A lysine on a loop of the target lay at the heart of this binding site, with tyrosines, a few aliphatic side chains and several charged residues around it. The target was a KTSC domain-containing protein from Rhizobiaceae, and the binder was a 75-residue minibinder.

Target sequence: MSTLDDGRVDGKYPLTYRNFGAIFIALRGVSMRLRIAFVFAVLAVSPVSAEELCPKYGKCVPADQFACQEVDRSSVVTRVCYNEAKAYMIIRLKKTDYHYCDVDPATVSDLLTSQSIGRFYNKHIKGSATNGRFDCRTHPVPTF

Starting binder: MSRVDRVIDAVREAIREAERTGRVDADAIARRKEELGYEEVLGENSPPTYDGDDSIETLRDDLADLERIRRAEAQ

Computed backbone of the complex, before any changes:
Amino acid sequence: MSTLDDGRVDGKYPLTYRNFGAIFIALRGVSMRLRIAFVFAVLAVSPVSAEELCPKYGKCVPADQFACQEVDRSSVVTRVCYNEAKAYMIIRLKKTDYHYCDVDPATVSDLLTSQSIGRFYNKHIKGSATNGRFDCRTHPVPTF
Amino acid sequence: MSRVDRVIDAVREAIREAERTGRVDADAIARRKEELGYEEVLGENSPPTYDGDDSIETLRDDLADLERIRRAEAQ
Repeated sequence: MSTLDDGRVDGKYPLTYRNFGAIFIALRGVSMRLRIAFVFAVLAVSPVSAEELCPKYGKCVPADQFACQEVDRSSVVTRVCYNEAKAYMIIRLKKTDYHYCDVDPATVSDLLTSQSIGRFYNKHIKGSATNGRFDCRTHPVPTF
Repeated sequence: MSRVDRVIDAVREAIREAERTGRVDADAIARRKEELGYEEVLGENSPPTYDGDDSIETLRDDLADLERIRRAEAQ
């Protein structure tokens, strides 16, 4: 019983036990911190997934190709996304995206600065009100 | 009765209701138009939604557009 104490160990294991113990503790600490960092890195990667805009009558397009503005002052128009170089607008009406083609930047500016965004859309953009002026079936649909 | 005729009748009823009450129920009209297939009549860029602007003039503009479309379909 006490011989084991002597053979020890003590002080007691400065080279084999304490140094290795400290190494194991450091490895466990690093392993724990590595696990935490790994989990954080995985969570951070999740929010970077590519977002798309998927208009009801068009193909999904990468959202990062558009200047999007959330709209809070209209009960029906909730977001306006515009690519000026391609003159392509995707407008969200409630929960559904619709696409419009050959839309000049002045029309988008007038929409976004109008007193009523919904009334402007219904009068100046909506296909039935404009005889299809911005209808993507009669204009080239941009590719991305 | 054609689908465009049913949509026209629904918009006319909404105008009469708004004249009686002094208000436009934009959500009720949008739901009714959706039920009647308004978007199929007018094409993909004419969804049946209105902003919360309760204007009878907006309904009258919509009626005029629908009547123009019906005339074009009648050849």

All structures here were modelled, and every statement about binding is a prediction drawn from them, not a measurement.

That lysine, target Lys126, began with hydrogen bonds to binder Tyr38 and to the backbone of binder Pro47, part of a long loop lying across the site. Each variant carried one mutation in the binder and was compared with the parent sequence, the best design up to that point. A mutation was carried forward only if it improved on that parent.

## Glu39Leu

Glu39Leu was predicted to destabilize the complex. In the binder's third helix, Glu39 had formed a salt bridge with target Lys56 and both hydrogen-bonded to and rested against target Tyr57. Leucine can make neither polar interaction, a likely cause, although the variant could not be placed reliably on the target.

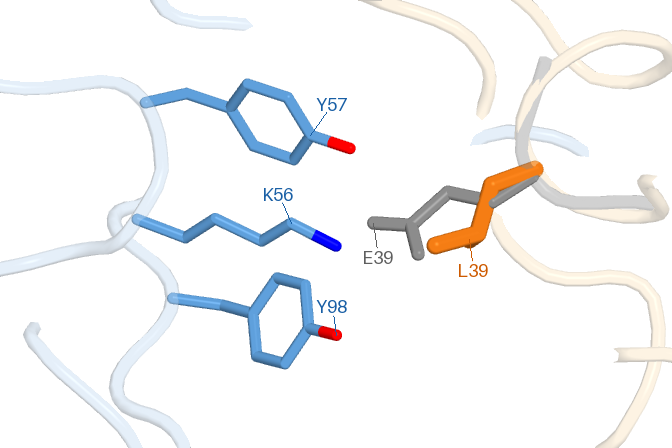
Glu39Leu laid onto the earlier pose near target Lys56, Tyr57 and Tyr98, with the old side chain gray, the new one orange and target residues blue. Here and below, any dashes link polar atoms that lie close in one sampled model; a bond that most other predictions lack is treated as absent in the text.

## Asp62Leu

Asp62Leu was expected to give a weaker binder. Asp62, in the fourth helix, only grazed target Lys126. Removing a negative charge near a lysine may have been costly, but the variant's binding mode was too uncertain to confirm this.

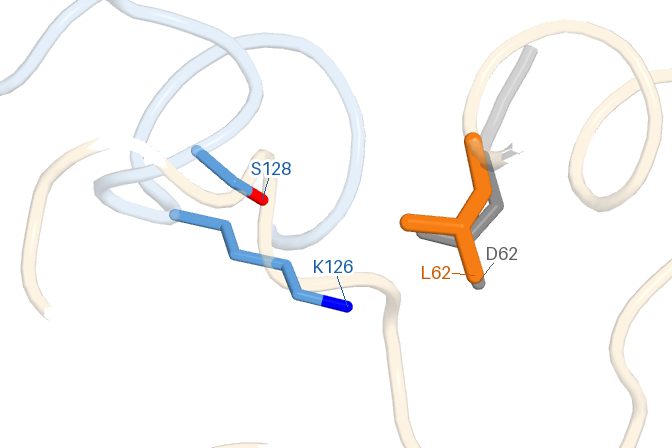
Asp62Leu laid onto the earlier pose near target Lys126 and Ser128.

## Glu39Ser

With Glu39Ser, the complex was predicted to be less stable. Serine is polar but short and uncharged, so it probably could not replace glutamate's links to target Lys56 and Tyr57. No dependable pose emerged.

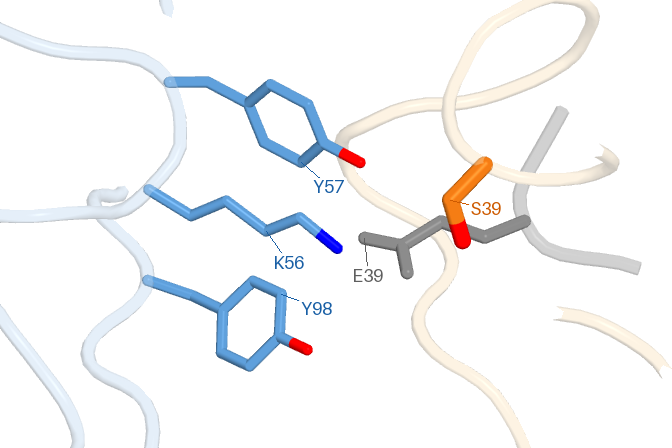
Glu39Ser with target Lys56, Tyr57 and Tyr98.

## Glu44Asp

The Glu44Asp variant was expected to be a weaker binder. Glu44, in the long loop, had lain against target Tyr57 and Arg137, forming a salt bridge with the arginine while sitting close to the like charge of target Asp135. Aspartate keeps the charge but is one carbon shorter, which may have suited this mixed surface less well. The variant's placement was uncertain.

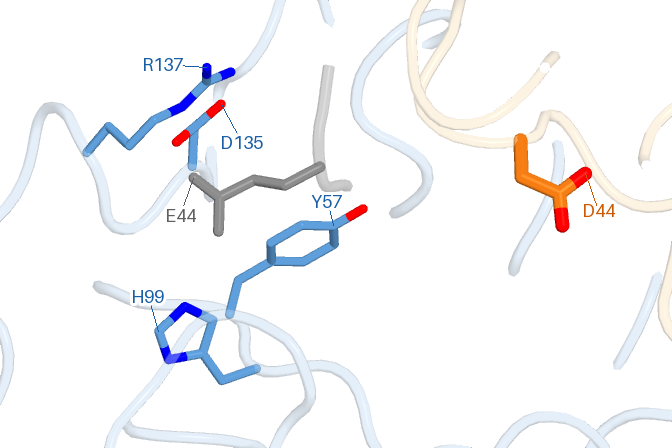
Glu44Asp laid onto the earlier pose near target Tyr57, His99, Asp135 and Arg137.

## Tyr38Ile

Tyr38Ile was predicted to destabilize the complex. Isoleucine has no hydroxyl to maintain the hydrogen bond from this third-helix position to target Lys126. That loss is a plausible reason, though the variant yielded no trustworthy pose.

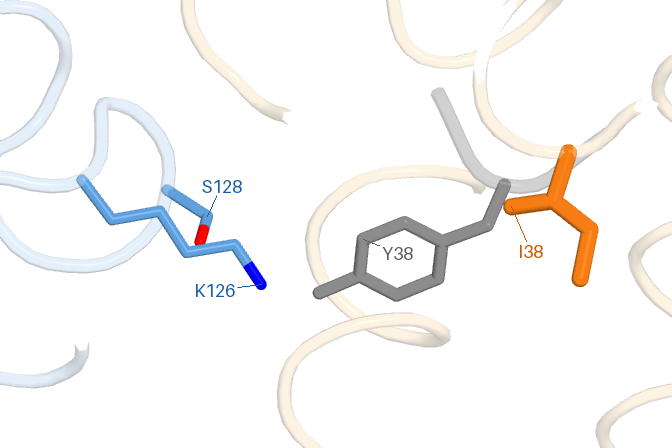
Tyr38Ile with target Lys126 and Ser128.

## Asp61Asn

Asp61Asn was expected to make a far stronger binder. Asp61, in the fourth helix, had no consistent contact with the target, whereas the neutral asparagine settled against target Ser128 and Ala129. Elsewhere, binder Asp54 and the backbone of Thr49 gained hydrogen bonds to target Asn122, and the backbone of binder Asp53 gained one to target Arg119. Removing one charge from an acidic stretch may have let the binder seat better. This variant became the parent sequence.

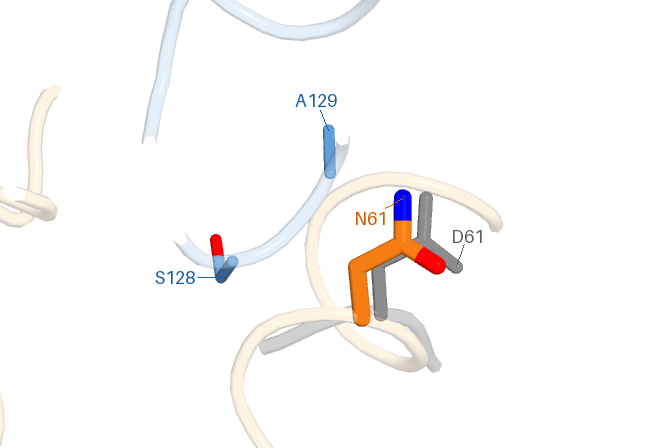
Asp61Asn with target Ser128 and Ala129, the old binder laid onto the new pose.

## Pro48Glu

A much less stable complex was predicted for Pro48Glu. The loop proline had only brushed target Lys126. Glutamate added a hydrogen bond to target Tyr98, but binder Glu39 lost its own hydrogen bond and packing with that ring. Proline restricts the backbone, so its value probably lay in shaping the loop.

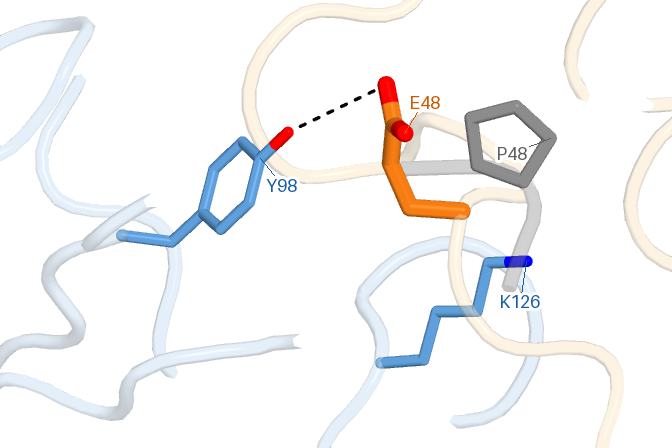
Pro48Glu with target Tyr98 and Lys126.

## Asn45His

Asn45His was predicted to destabilize the complex greatly. Asn45, in the long loop, had made backbone hydrogen bonds to target Tyr100 and Gly127 and leaned on target Gly127 and Asp135. Histidine kept only the Gly127 contacts, suggesting that its ring was too bulky for the loop to lie properly.

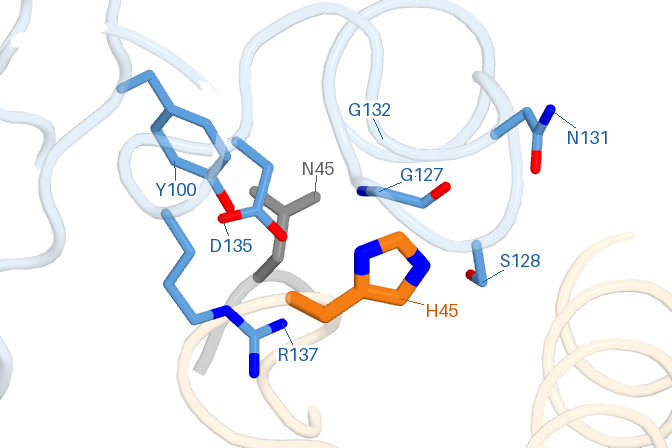
Asn45His with target Tyr100, Gly127, Asp135 and their neighbours.

## Ser55Ala

Ser55Ala was expected to be a much weaker binder. Ser55, at the start of the fourth helix, had scarcely reached target Arg119, and alanine made no lasting contact. Binder Asp53 lost its backbone hydrogen bond to Arg119, and binder Glu39 lost its hold on target Tyr98. Serine often caps the start of a helix, so the damage may have begun within the binder.

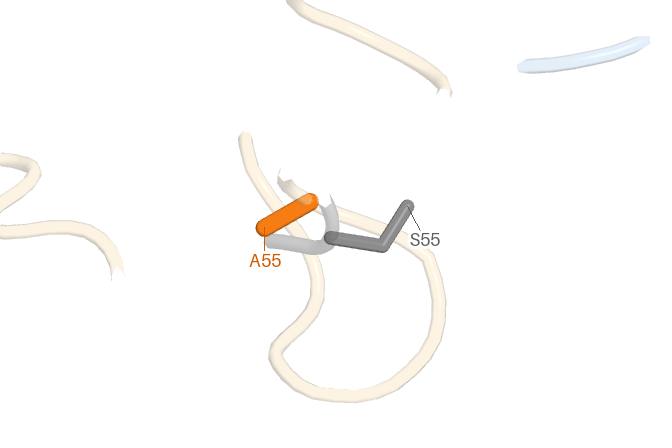
Ser55Ala, with the old binder laid onto the new pose and no target residue close enough to be drawn.

## Thr49Ile

Thr49Ile was predicted to stabilize the complex. The loop threonine had rested on target Val76 and Leu93. Isoleucine kept both contacts and extended to target Lys94, although the backbone hydrogen bond to target Asn122 disappeared. Replacing a hydroxyl with hydrocarbon probably suited this nonpolar patch. The mutation joined Asp61Asn in the parent sequence.

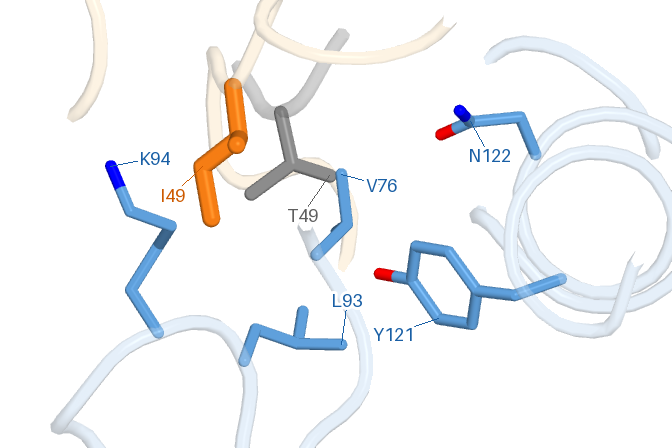
Thr49Ile with target Val76, Leu93, Lys94, Tyr121 and Asn122.

## Asp62Tyr

Asp62Tyr was expected to yield a far weaker binder. In this parent, Asp62 formed a salt bridge with target Lys126 and a hydrogen bond to target Ser128. Tyrosine, like leucine earlier, removed the charge and left the binding mode unresolved. Both results suggest that a carboxylate suited this position.

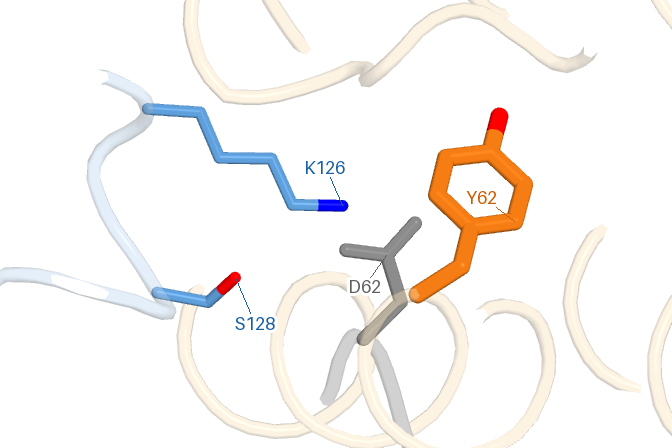
Asp62Tyr with target Lys126 and Ser128.

## Asn45Ala

For Asn45Ala, a more stable complex was predicted. Alanine gave up asparagine's hydrogen bond to target Asp135 and its packing on target Tyr100. It still touched Asp135, however, and kept both backbone hydrogen bonds, to Tyr100 and target Gly127. Taken with the histidine result, this suggests that the position worked through its backbone and benefited from a small side chain. The mutation was carried forward.

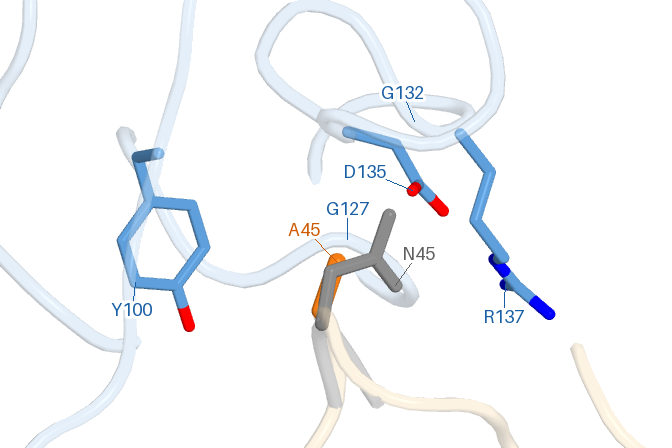
Asn45Ala with target Tyr100, Gly127, Asp135 and Arg137.

## Asn61Asp

The reversion Asn61Asp was predicted to destabilize the complex. Asn61 by now only skimmed target Ser128 and Ala129, while the restored aspartate formed a salt bridge with target Lys123, as did binder Glu57. Meanwhile, binder Thr58 lost its hydrogen bond to target Asn122, and binder Asp51 its packing on target Lys94. The contacts do not fully explain the result, but asparagine was favored in both backgrounds.

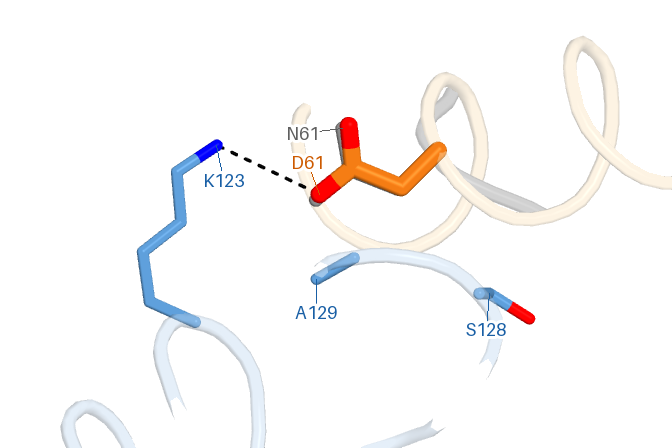
Asn61Asp with target Lys123, Ser128 and Ala129.

## Leu42Val

Leu42Val was expected to be a much weaker binder. Both side chains, in the third helix, made only glancing contact with target Arg137. Further along, binder Ser46, Pro47 and Asp51 lost their packing on target Lys126, Leu93 and Lys94, respectively. Valine is shorter and less suited to helices, so it may have disturbed the support for the loop.

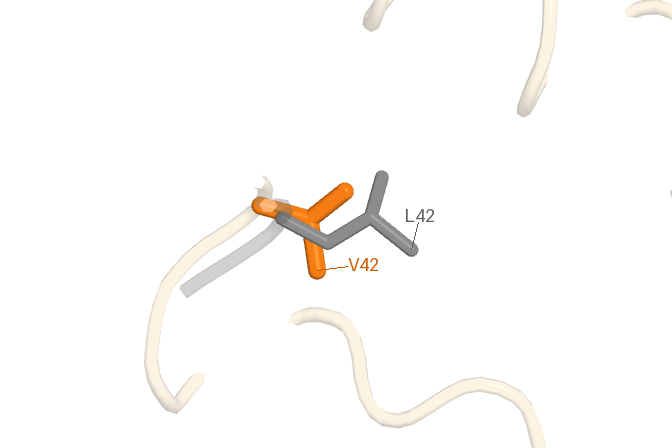
Leu42Val, with no target residue close enough to be drawn.

## Ser46Arg

Ser46Arg was predicted to destabilize the complex severely. The loop serine had nestled against target Lys126 and hydrogen-bonded to the backbone of target Ser128. Arginine lost both interactions, instead lying along target Gly127 and Ser128 and forming a salt bridge with target Asp135. It also approached the positive charge of target Arg137. The new ion pair apparently could not offset repulsion and the loss of serine's close fit.

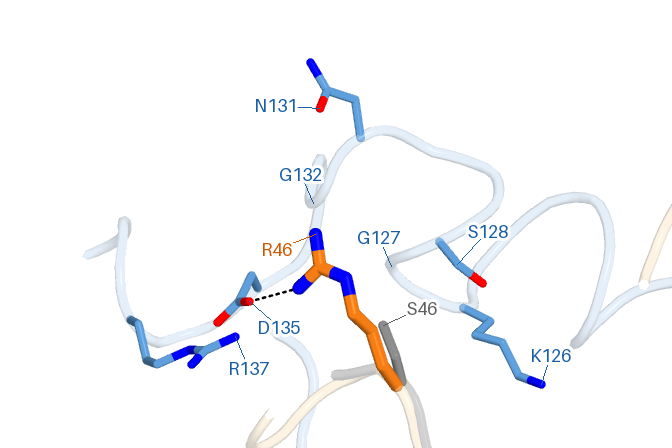
Ser46Arg with target Lys126, Gly127, Ser128, Asp135 and Arg137.

## Glu44Pro

Glu44Pro was predicted to leave the stability of the complex about unchanged, and was not kept. Proline preserved the packing on target Tyr57 and Arg137. It gave up a hydrogen bond to target His99 but removed the like charge near target Asp135, and these effects may have cancelled. With the aspartate result, this suggests that fit mattered more here than negative charge.

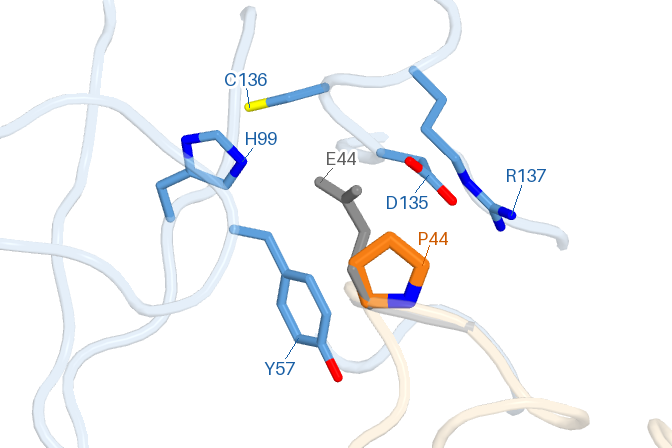
Glu44Pro with target Tyr57, His99, Asp135 and Arg137.

## Asp54Ala

Asp54Ala was expected to bind about as well as the parent sequence, which stayed in place. Asp54, at the end of the loop, had packed against target Arg119 and Asn122 and hydrogen-bonded to the latter. Alanine retained just a light touch on Asn122, and binder Asp53 lost its salt bridge to Arg119. These polar contacts evidently added little, perhaps because water could replace them.

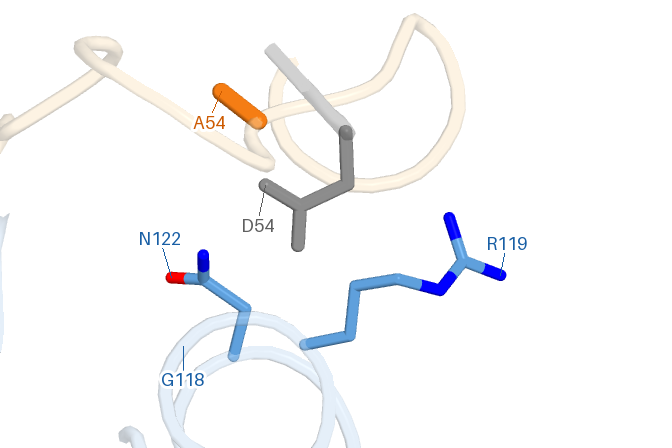
Asp54Ala with target Gly118, Arg119 and Asn122.

## Gly43Val

Gly43Val was predicted to make the complex far less stable. The loop glycine had only marginal contact with target Arg137. Glycine allows backbone angles that branched valine resists, so the turn out of the third helix may have been strained. No reliable pose was available to check this.

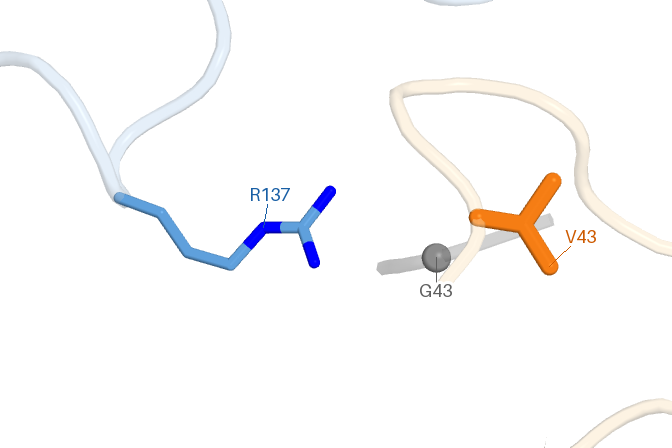
Gly43Val laid onto the earlier pose near target Arg137.

## Glu39Gly

A far weaker binder was expected from Glu39Gly. In this parent, Glu39 paired with target Lys56 and made both hydrogen bonds and packing contacts with target Tyr57 and Tyr98. Glycine left only a faint contact with Tyr57 and may also have loosened the helix. As with leucine and serine, losing the long acidic side chain seemed to be the problem.

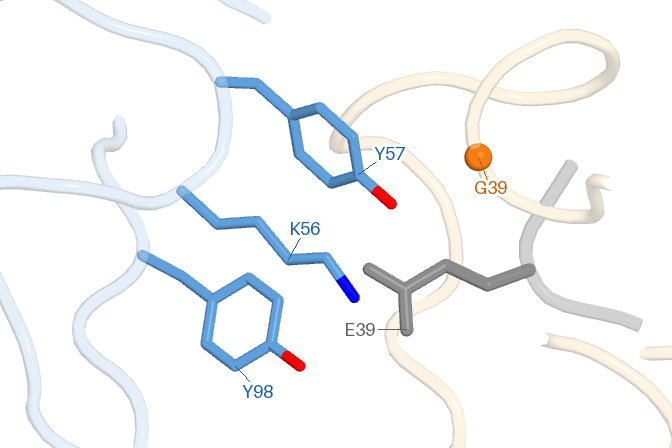
Glu39Gly with target Lys56, Tyr57 and Tyr98.

## The design and its target

The best design was Asn45Ala+Thr49Ile+Asp61Asn. It was expected to be a far stronger binder than the starting sequence, and its interface was modelled with confidence.

Final binder: MSRVDRVIDAVREAIREAERTGRVDADAIARRKEELGYEEVLGEASPPIYDGDDSIETLRNDLADLERIRRAEAQ

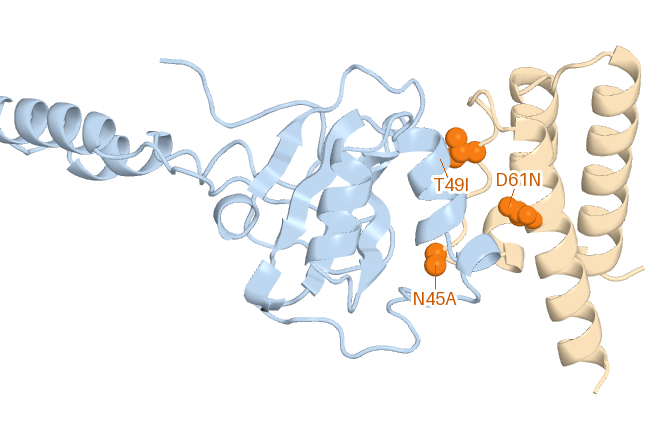
The whole final complex, with the target pale blue, the binder pale orange and the side chains that differ from the start as orange spheres.

The predictions favored two acidic anchors on the binder: Glu39 against target Lys56, Tyr57 and Tyr98, and Asp62 against target Lys126 and Ser128. Binder Tyr38 was preferred to isoleucine in the starting design, and neutral asparagine to aspartate at position 61.

In the binder's loop, they favored small side chains at 45 and 46, where Ala45 bonded through its backbone to target Tyr100 and Gly127, and Ser46 reached the backbone of target Ser128. They also favored nonpolar Ile49 on target Val76 and Leu93. Binder position 44 tolerated proline, and position 54 tolerated alanine.

The predictions argued against bulk at binder positions 45 and 46, and against replacing binder Leu42, Gly43, Pro48 or Ser55, which hardly touched the target but probably held the loop in shape. A new salt bridge or hydrogen bond was no guarantee of predicted gain when existing contacts were lost along with it.